# Mutations of a minibinder against a Clavicipitaceae SSCRP protein

The starting design is a 73-residue minibinder that lays a loop along an exposed strand of its target, an SSCRP protein from Clavicipitaceae. All structures and binding effects described here come from computational prediction, not from experiment.

Target sequence: MLAIRMLASVAALATATHALTIRNAHVADFRLYGEQGCFADNQGIWTVISEDFAPNECKGLNGYVPRSIRNQDTNPGCTLSFYTDEACSTAGKRDCAPGQCCDSAQGWKAWSMVC

Starting binder sequence: QLRRFVGKRRRIDADGNLYNNPNAADPDGELYEVLVEELLSPDTFRIRIGDQRYRARFDAESAQLFIEDPIPV

Structure prediction before any mutation:
């Protein structure tokens, strides 16, 4: 088979290089679990950088509704919070400390950060 | 049950860690978009990265994809 498909991919390269360069500013990592207790149904990690949020801005969880979250790491001086609704209502708000497993029987639906 | 991942696009880093945030930027490196196409066994998916398919073993404890041999198209 001789015909190589060296197609179009060259053109796509030029546009991606500069858009993906991010120089800072890791703020936090948290891991999502489908069950309480930060053990069963590990769904993956969420990495927060400084560009992802404004202070206390209500942020979604991309359709995930984890029933526990492990705050893997959060920079000193920053507070990571989770909410049981998509509107970040105070009634369902919980601050989640670095290293803590934070459970919600009904599941978390949003997050916020203030530094 | 791993079948719920089939048909989903996920992002992984070079170590295979799954990322949940949209448009995630890895401050230390590049993330790769993978399409989880098929569950081949209890712990192994067929995934697609760009135009290439791979067999990938999923470790449920760590939520990592360990990419193995390419699969012919």
């Amino acid at each position: 088979m001789l015909a190589i498909r060296m197609l179009a991919s060259v053109a796509a390269l030029a546009t991606a290089t500069h858009a993906l360069t991010i120089r800072n500013a890791h703020v936090a990592d948290f891991r999502l679990y489908g069950e309480q207790g930060c053990f069963a149904d590990n769904q993956g990690i969420w990495t927060v950088i400084s560009e992802d949020f404004a202070p206390n801005e209500c942020k979604g969880l991309n359709g995930y509704v984890p029933r526990s979250i492990r705050n893997q790491d959060t920079n000193p001086g920053c507070t990571l919070s989770f909410y049981t609704d998509e509107a970040c209502s105070t009634a369902g708000k919980r601050d989640c400390a670095p290293g803590q497993c934070c459970d919600s029987a009904q599941g978390w639906k949003a997050w916020s950060m203030v530094c | 049950q791993l079948r719920r991942f089939v048909g989903k696009r996920r992002r992984i880093d070079a170590d295979g860690n799954l990322y949940n945030n949209p448009n995630a930027a890895d401050p230390d490196g590049e993330l790769y978009e993978v399409l989880v196409e098929e569950l081949l066994s209890p712990d192994t998916f067929r995934i697609r990265i760009g135009d290439q398919r791979y067999r990938a073993r999923f470790d449920a404890e760590s939520a990592q994809l360990f990419i193995e041999d390419p699969i012919p198209v």

The binder loop from L18 to P22 runs beside target residues Q43 to T47, with L18 and N20 pairing backbone to backbone with target I45. Nearby, binder R4 forms a salt bridge with target D41, and binder E61 to A63 meet target N42 and R31. Each mutant is made from, and compared with, the best design so far, called the reference.

## 1. N23R

Binder N23 lies in the loop and has no steady contact with the target. The model suggests that N23R leaves affinity lower than before. The mutant cannot be placed reliably, so its contacts offer no explanation.

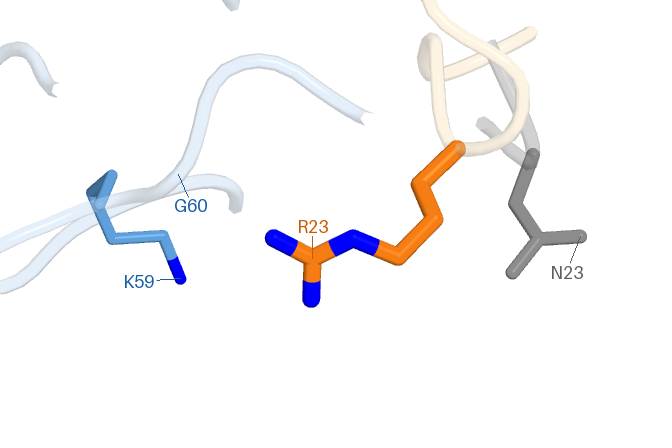
N23R overlaid on the reference pose near target K59 and G60, with the old side chain gray, the new one orange and target residues blue. Each close-up shows one of several predicted models, with close polar atoms joined by dashes; the description keeps to bonds found in a majority of the models.

## 2. R10K

R10, in the binder's first strand, hydrogen-bonds to the backbone of target Q43. If R10K is applied, binding is predicted to go down. No dependable pose emerges. Lysine keeps the charge, so arginine's reach or its broad hydrogen-bonding group may matter.

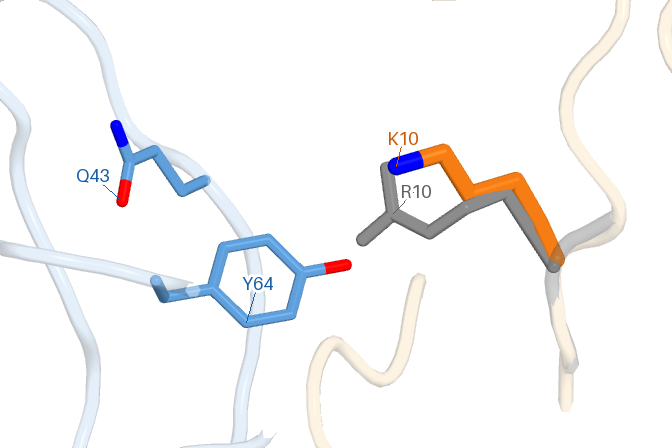
R10K overlaid on the reference pose, with target Q43 and Y64.

## 3. N21H

Binder N21 rests against target W46 and hydrogen-bonds to the backbone of target T47. The modeled complex suggests that N21H loosens binding. The mutant's placement is uncertain; a rigid ring may be unable to reproduce the amide's bonding geometry.

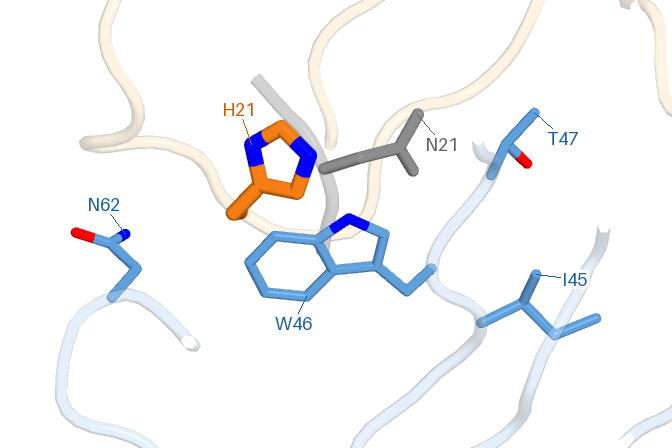
N21H with target I45, W46, T47 and N62.

## 4. N20S

Binder N20 nestles among target L32, G44, I45, W46 and Y64, hydrogen-bonding to Q43, I45, N62 and Y64. The prediction for N20S is that binding improves, and the mutant becomes the reference.

Serine keeps the packing against target L32 and Y64, the backbone pairing with I45 and the bonds to Q43 and N62, but gives up the rest. The pose shifts: the backbone of binder S62 bonds to target N42, while binder R10 releases target Q43. A smaller polar side chain probably lets the loop settle more comfortably into this crowded spot.

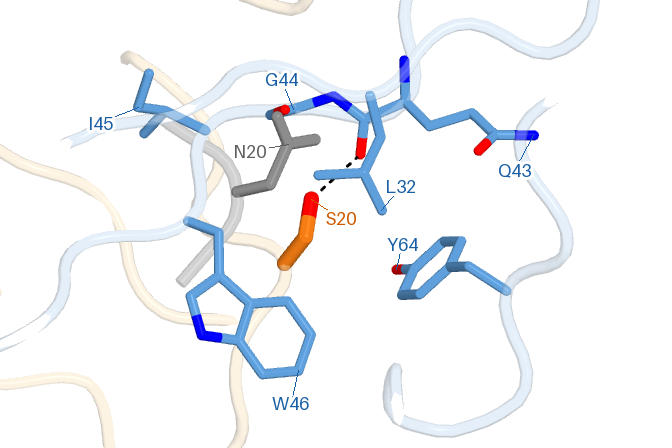
N20S with target L32, Q43, G44, I45, W46 and Y64.

## 5. N23R and A25Y

Binder N23 has no steady partner, and A25, in the same loop, only grazes target T47 and I49. In silico, the pair should raise affinity substantially. Both mutations are carried forward with S20.

R23 hydrogen-bonds to target T47 and its backbone, lies against I49 and forms a salt bridge with D52. Y25 also covers target I49 and hydrogen-bonds to E51. As the pose shifts, binder R10 regains target Q43, while binder P27 and S62 lose their links to target H26 and N42.

The new side chains appear to suit a hydrophobic patch bordered by acids, since each combines a nonpolar body with a donor tip. N23R fared worse in mutant 1, so its value presumably depends on S20, Y25 or both.

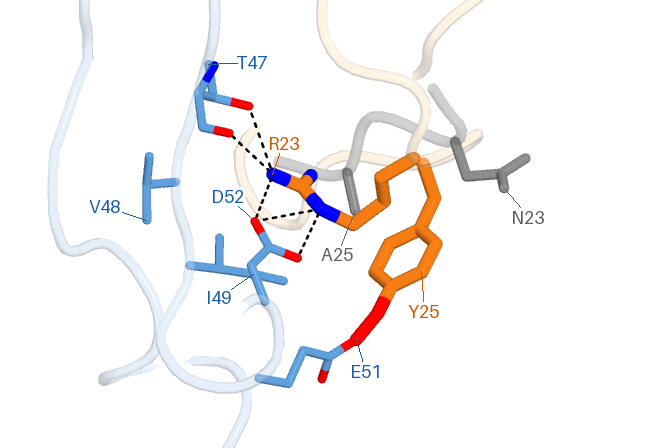
N23R and A25Y with target T47, V48, I49, E51 and D52.

## 6. F58Y and A60P

F58, in the binder's fourth strand, has no steady target contact, and A60, in the following loop, brushes target N42. The interface after these mutations is predicted to be much less stable. Y58 and P60 merely skim target N42, which does not explain the drop. Proline may strain the loop, but its effect is not isolated.

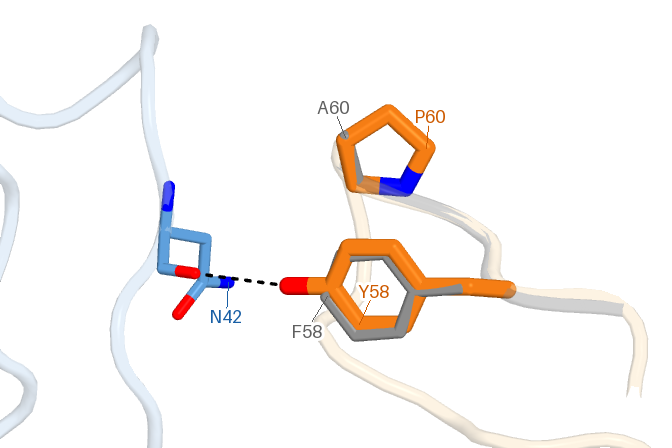
F58Y and A60P near target N42, with the reference binder overlaid on the new pose.

## 7. A60P and S62T

Binder A60 lightly touches target N42, and binder S62 lightly touches target R31 and N42. The model suggests that the pair leaves affinity far lower than before. Those contacts stay faint, and binder F5 newly meets target Q43. A60P is shared with mutant 6, which makes backbone restriction a reasonable but unproven cause.

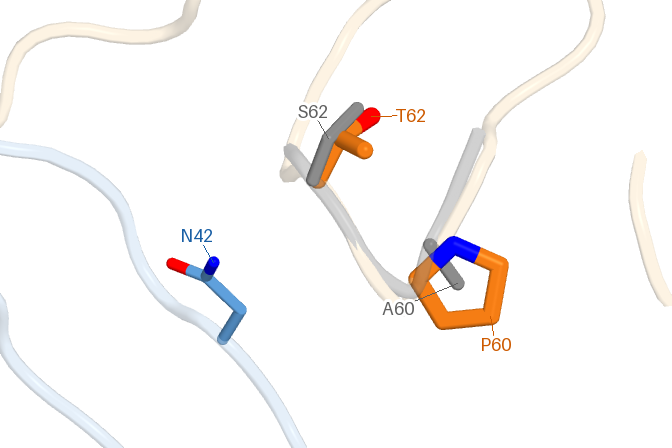
A60P and S62T with target N42.

## 8. S20Y and D28T

Binder S20 sits against target L32 and Y64 and bonds to Q43, I45 and N62, while binder D28 grazes target H26. With both mutations, binding is expected to go down sharply. The model finds no convincing pose. Tyrosine is probably too large for a site where serine outperforms asparagine, although D28T may contribute.

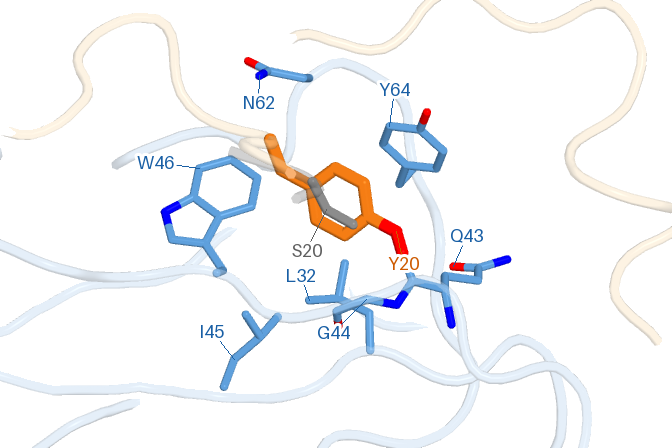
S20Y with target L32, Q43, G44, I45, W46, N62 and Y64.

## 9. N21P and R23K

Binder N21 contacts target W46 and T47, and binder R23 engages target T47, I49 and D52. The modeled complex suggests that the pair greatly loosens binding. No reliable pose is obtained. Proline removes hydrogen-bond donors and lysine has fewer than arginine, so either could detach the loop from target T47.

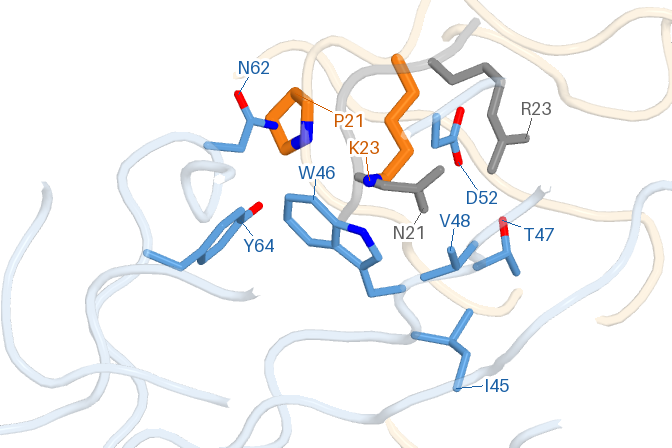
N21P and R23K overlaid on the reference pose, with target W46, T47, D52 and their neighbors.

## 10. P22L and R23L

Binder P22 lies against target W46 and N62, beside R23 and its salt bridge to target D52. Here the computed outcome is that binding deteriorates severely. The binder's position is unresolved. Leucine cannot make arginine's polar bonds, and losing proline may also relax the loop's shape.

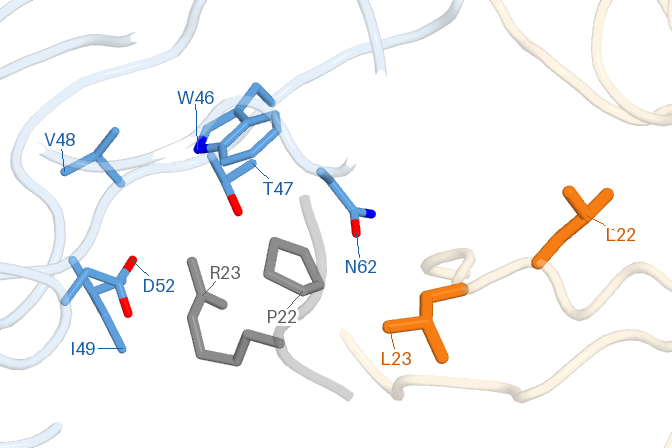
P22L and R23L overlaid on the reference pose, with target W46, T47, V48, I49, D52 and N62.

## 11. D26V

Binder D26, in the loop, hydrogen-bonds to target T47. In silico, D26V should not appreciably alter affinity, and the reference is retained.

Valine packs against target T47 instead. Binder N21 gains packing on that residue and P27 on target H26, while binder Y19 loses its packing on T47 and R23 loses a bond to it. Threonine offers both a hydroxyl and a methyl group, which may explain why either kind of neighbor serves.

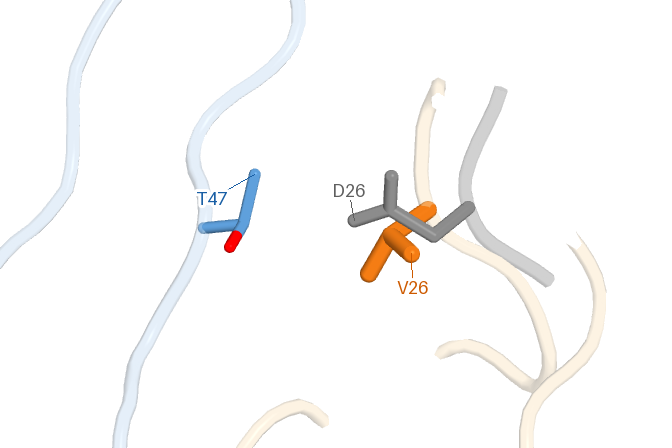
D26V with target T47.

## 12. N21R

Binder N21 leans on target W46 while bonding to the T47 backbone. The interface after N21R is predicted to be far less stable. The mutant has no well-defined pose. Together with N21H, this suggests that the site accommodates a neutral amide better than a bulkier, basic group.

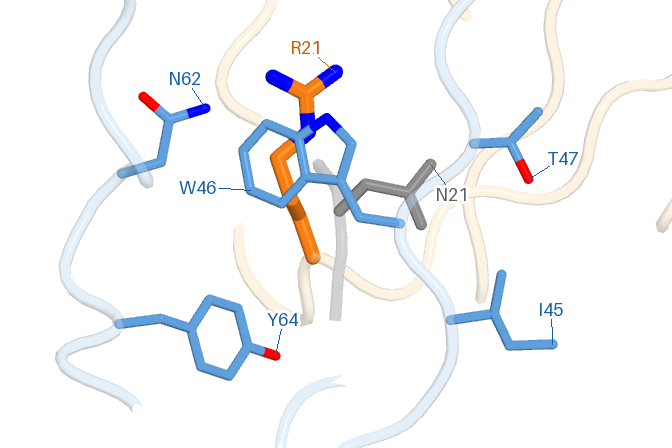
N21R with target I45, W46, T47, N62 and Y64.

## 13. Y19F and Y25D

Binder Y19 covers target I45 and T47, and binder Y25 covers target I49 and bonds to E51. The model suggests that the pair leaves affinity much lower than before. No pose is trustworthy. Y25D is the likelier cause, as it removes a ring and brings negative charge near target E51, but Y19F is not tested separately.

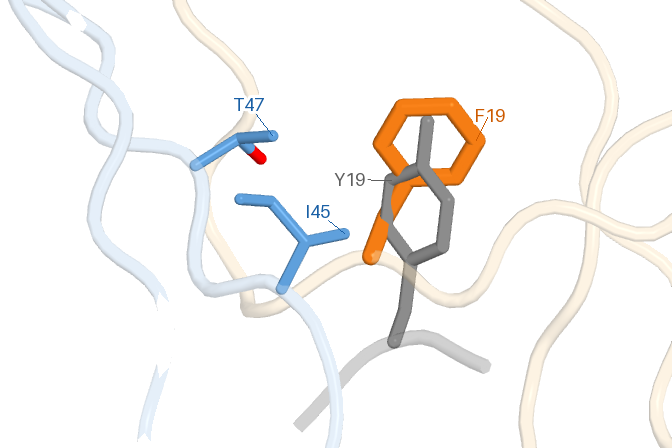
Y19F overlaid on the reference pose, with target I45 and T47.

## 14. Y19M and R23K

Binder Y19 rests on target I45 and T47, and binder R23 spans target T47, I49 and D52. If both mutations are applied, predicted binding falls steeply. The complex is not modeled with confidence. R23K recurs from mutant 9, hinting that charge alone is insufficient, though the loss of the aromatic ring could also be responsible.

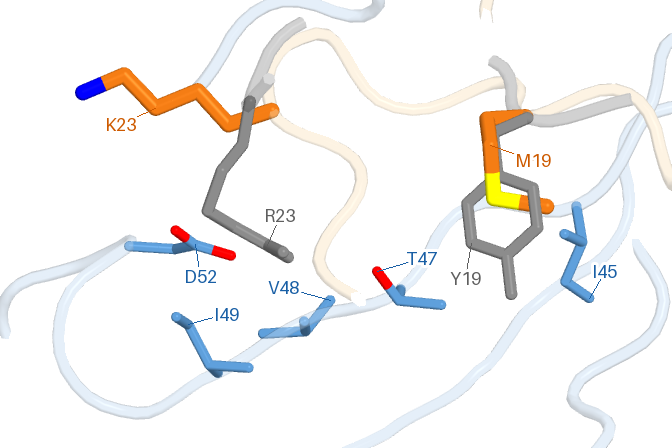
Y19M and R23K overlaid on the reference pose, with target I45, T47, V48, I49 and D52.

## 15. L18N and R23E

Binder L18 pairs through its backbone with target I45, and binder R23 complements the charge of target D52. The modeled complex suggests that these mutations markedly loosen binding. No credible arrangement is found. Glutamate would be expected to repel target D52, while the share of L18N is unknown.

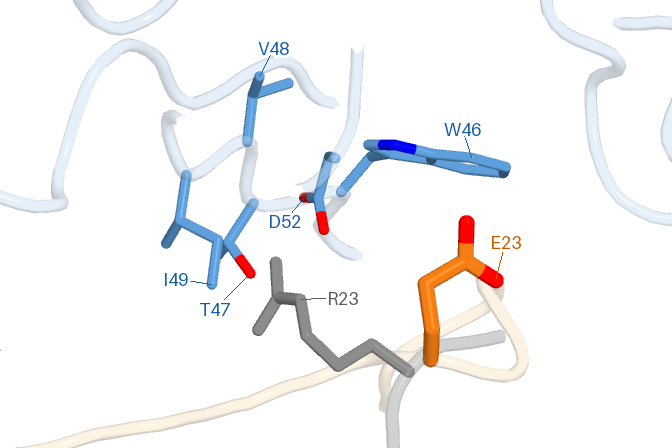
R23E overlaid on the reference pose, with target W46, T47, V48, I49 and D52.

## 16. L18N and N21S

Binder L18 and N21 bond to the target backbone at I45 and T47, respectively. The prediction for this pair is that binding deteriorates strongly. Placement is again unreliable. Serine may be too short to reach target T47, or asparagine may disturb the loop at position 18.

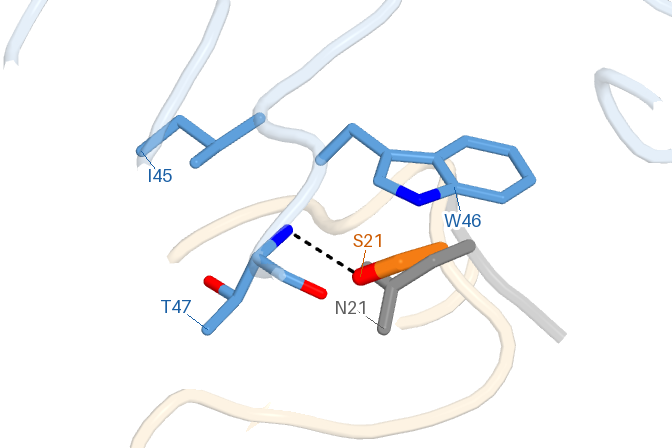
N21S with target I45, W46 and T47.

## 17. R23N and P27D

Binder R23 bonds to target T47 and D52, and both it and binder P27 lie against target I49. In silico, the pair should lower affinity considerably.

N23 has no steady partner, and D27 bonds to the backbone of target H26. Binder Y25 loses target E51, and new backbone bonds from Y25 to target T47 and from binder S62 to target N42 apparently fail to compensate. The likely cost is the lost hold on the acidic patch.

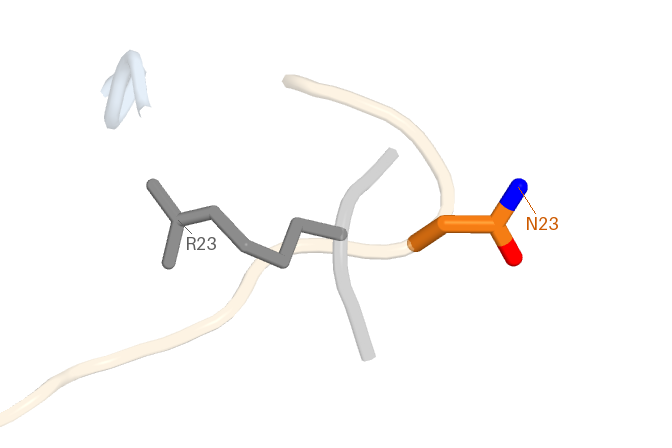
R23N, with the reference binder overlaid on the new pose and no target residue close enough to be drawn.

## 18. N21Q and P27D

Binder N21 contacts target W46 and the T47 backbone, and binder P27 touches target I49. The interface after these mutations is modeled as about as stable as before, so the reference stands.

Q21 preserves asparagine's contacts and adds a hydrogen bond to target T47, while D27 rests against target H26. Keeping the amide seems sufficient at position 21. Tolerance of P27D here also points to R23N as the main liability in mutant 17.

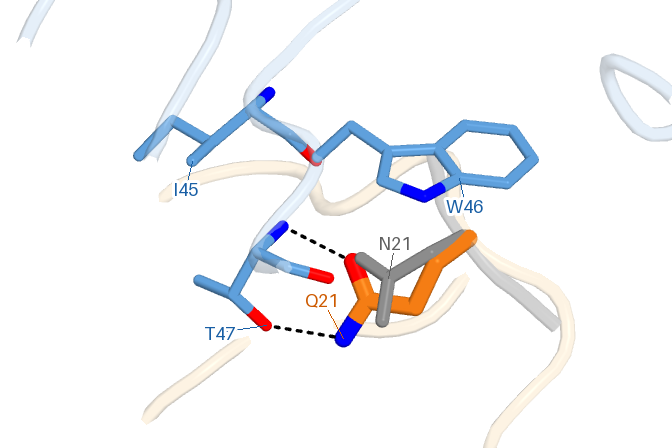
N21Q with target I45, W46 and T47.

## 19. R23H

Binder R23 links target T47, I49 and D52. The model suggests that R23H leaves affinity far lower than before.

Histidine makes no steady contact, and binder Y25 loses its bond to target E51. Binder P27 and S62 return to target H26 and N42, as they were before R23 and Y25 arrived. This single mutation isolates arginine's importance in the reference; histidine probably lacks the length and stable charge to reach target D52.

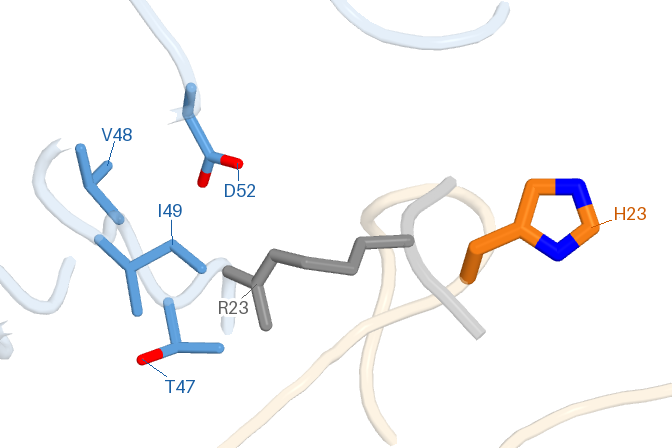
R23H with target T47, V48, I49 and D52.

## The final design and what the target favors

The best design is mutant 5, which carries N20S, N23R and A25Y. It is predicted to bind far better than the starting design, with a confidently modeled interface.

Final binder sequence: QLRRFVGKRRRIDADGNLYSNPRAYDPDGELYEVLVEELLSPDTFRIRIGDQRYRARFDAESAQLFIEDPIPV

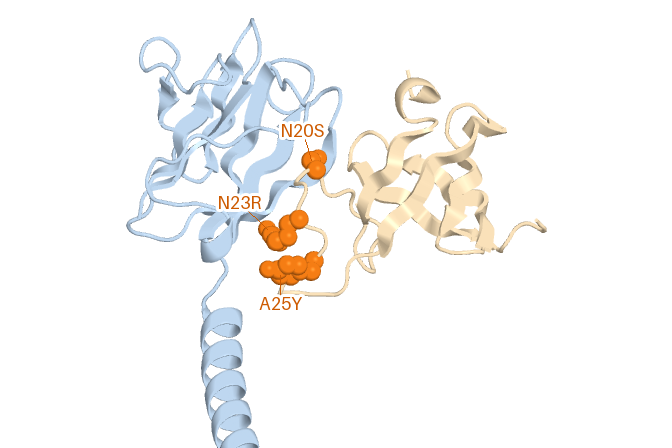
The final complex, with the target pale blue, the binder pale orange and side chains that differ from the start as orange spheres.

The predictions favor a binder loop that pairs with the target backbone at I45, through binder positions 18 and 20, and continues toward the acidic residues beyond I49. They favor a small polar side chain at position 20, beside target L32 and Y64, and a neutral amide at position 21, against target W46 and T47. With S20 in place, they favor R23 together with Y25, covering target I49 and bonding to D52 and E51. Arginine is also preferred over lysine at position 10, near target Q43.

Binder positions 26 and 27 appear more permissive. L18, Y19 and P22 are best retained, although they were changed only alongside other residues. The predictions disfavor replacing R23 and placing histidine or arginine at position 21. Less certainly, because the evidence comes from double mutants, they disfavor bulk at position 20, negative charge at position 25 and proline at position 60.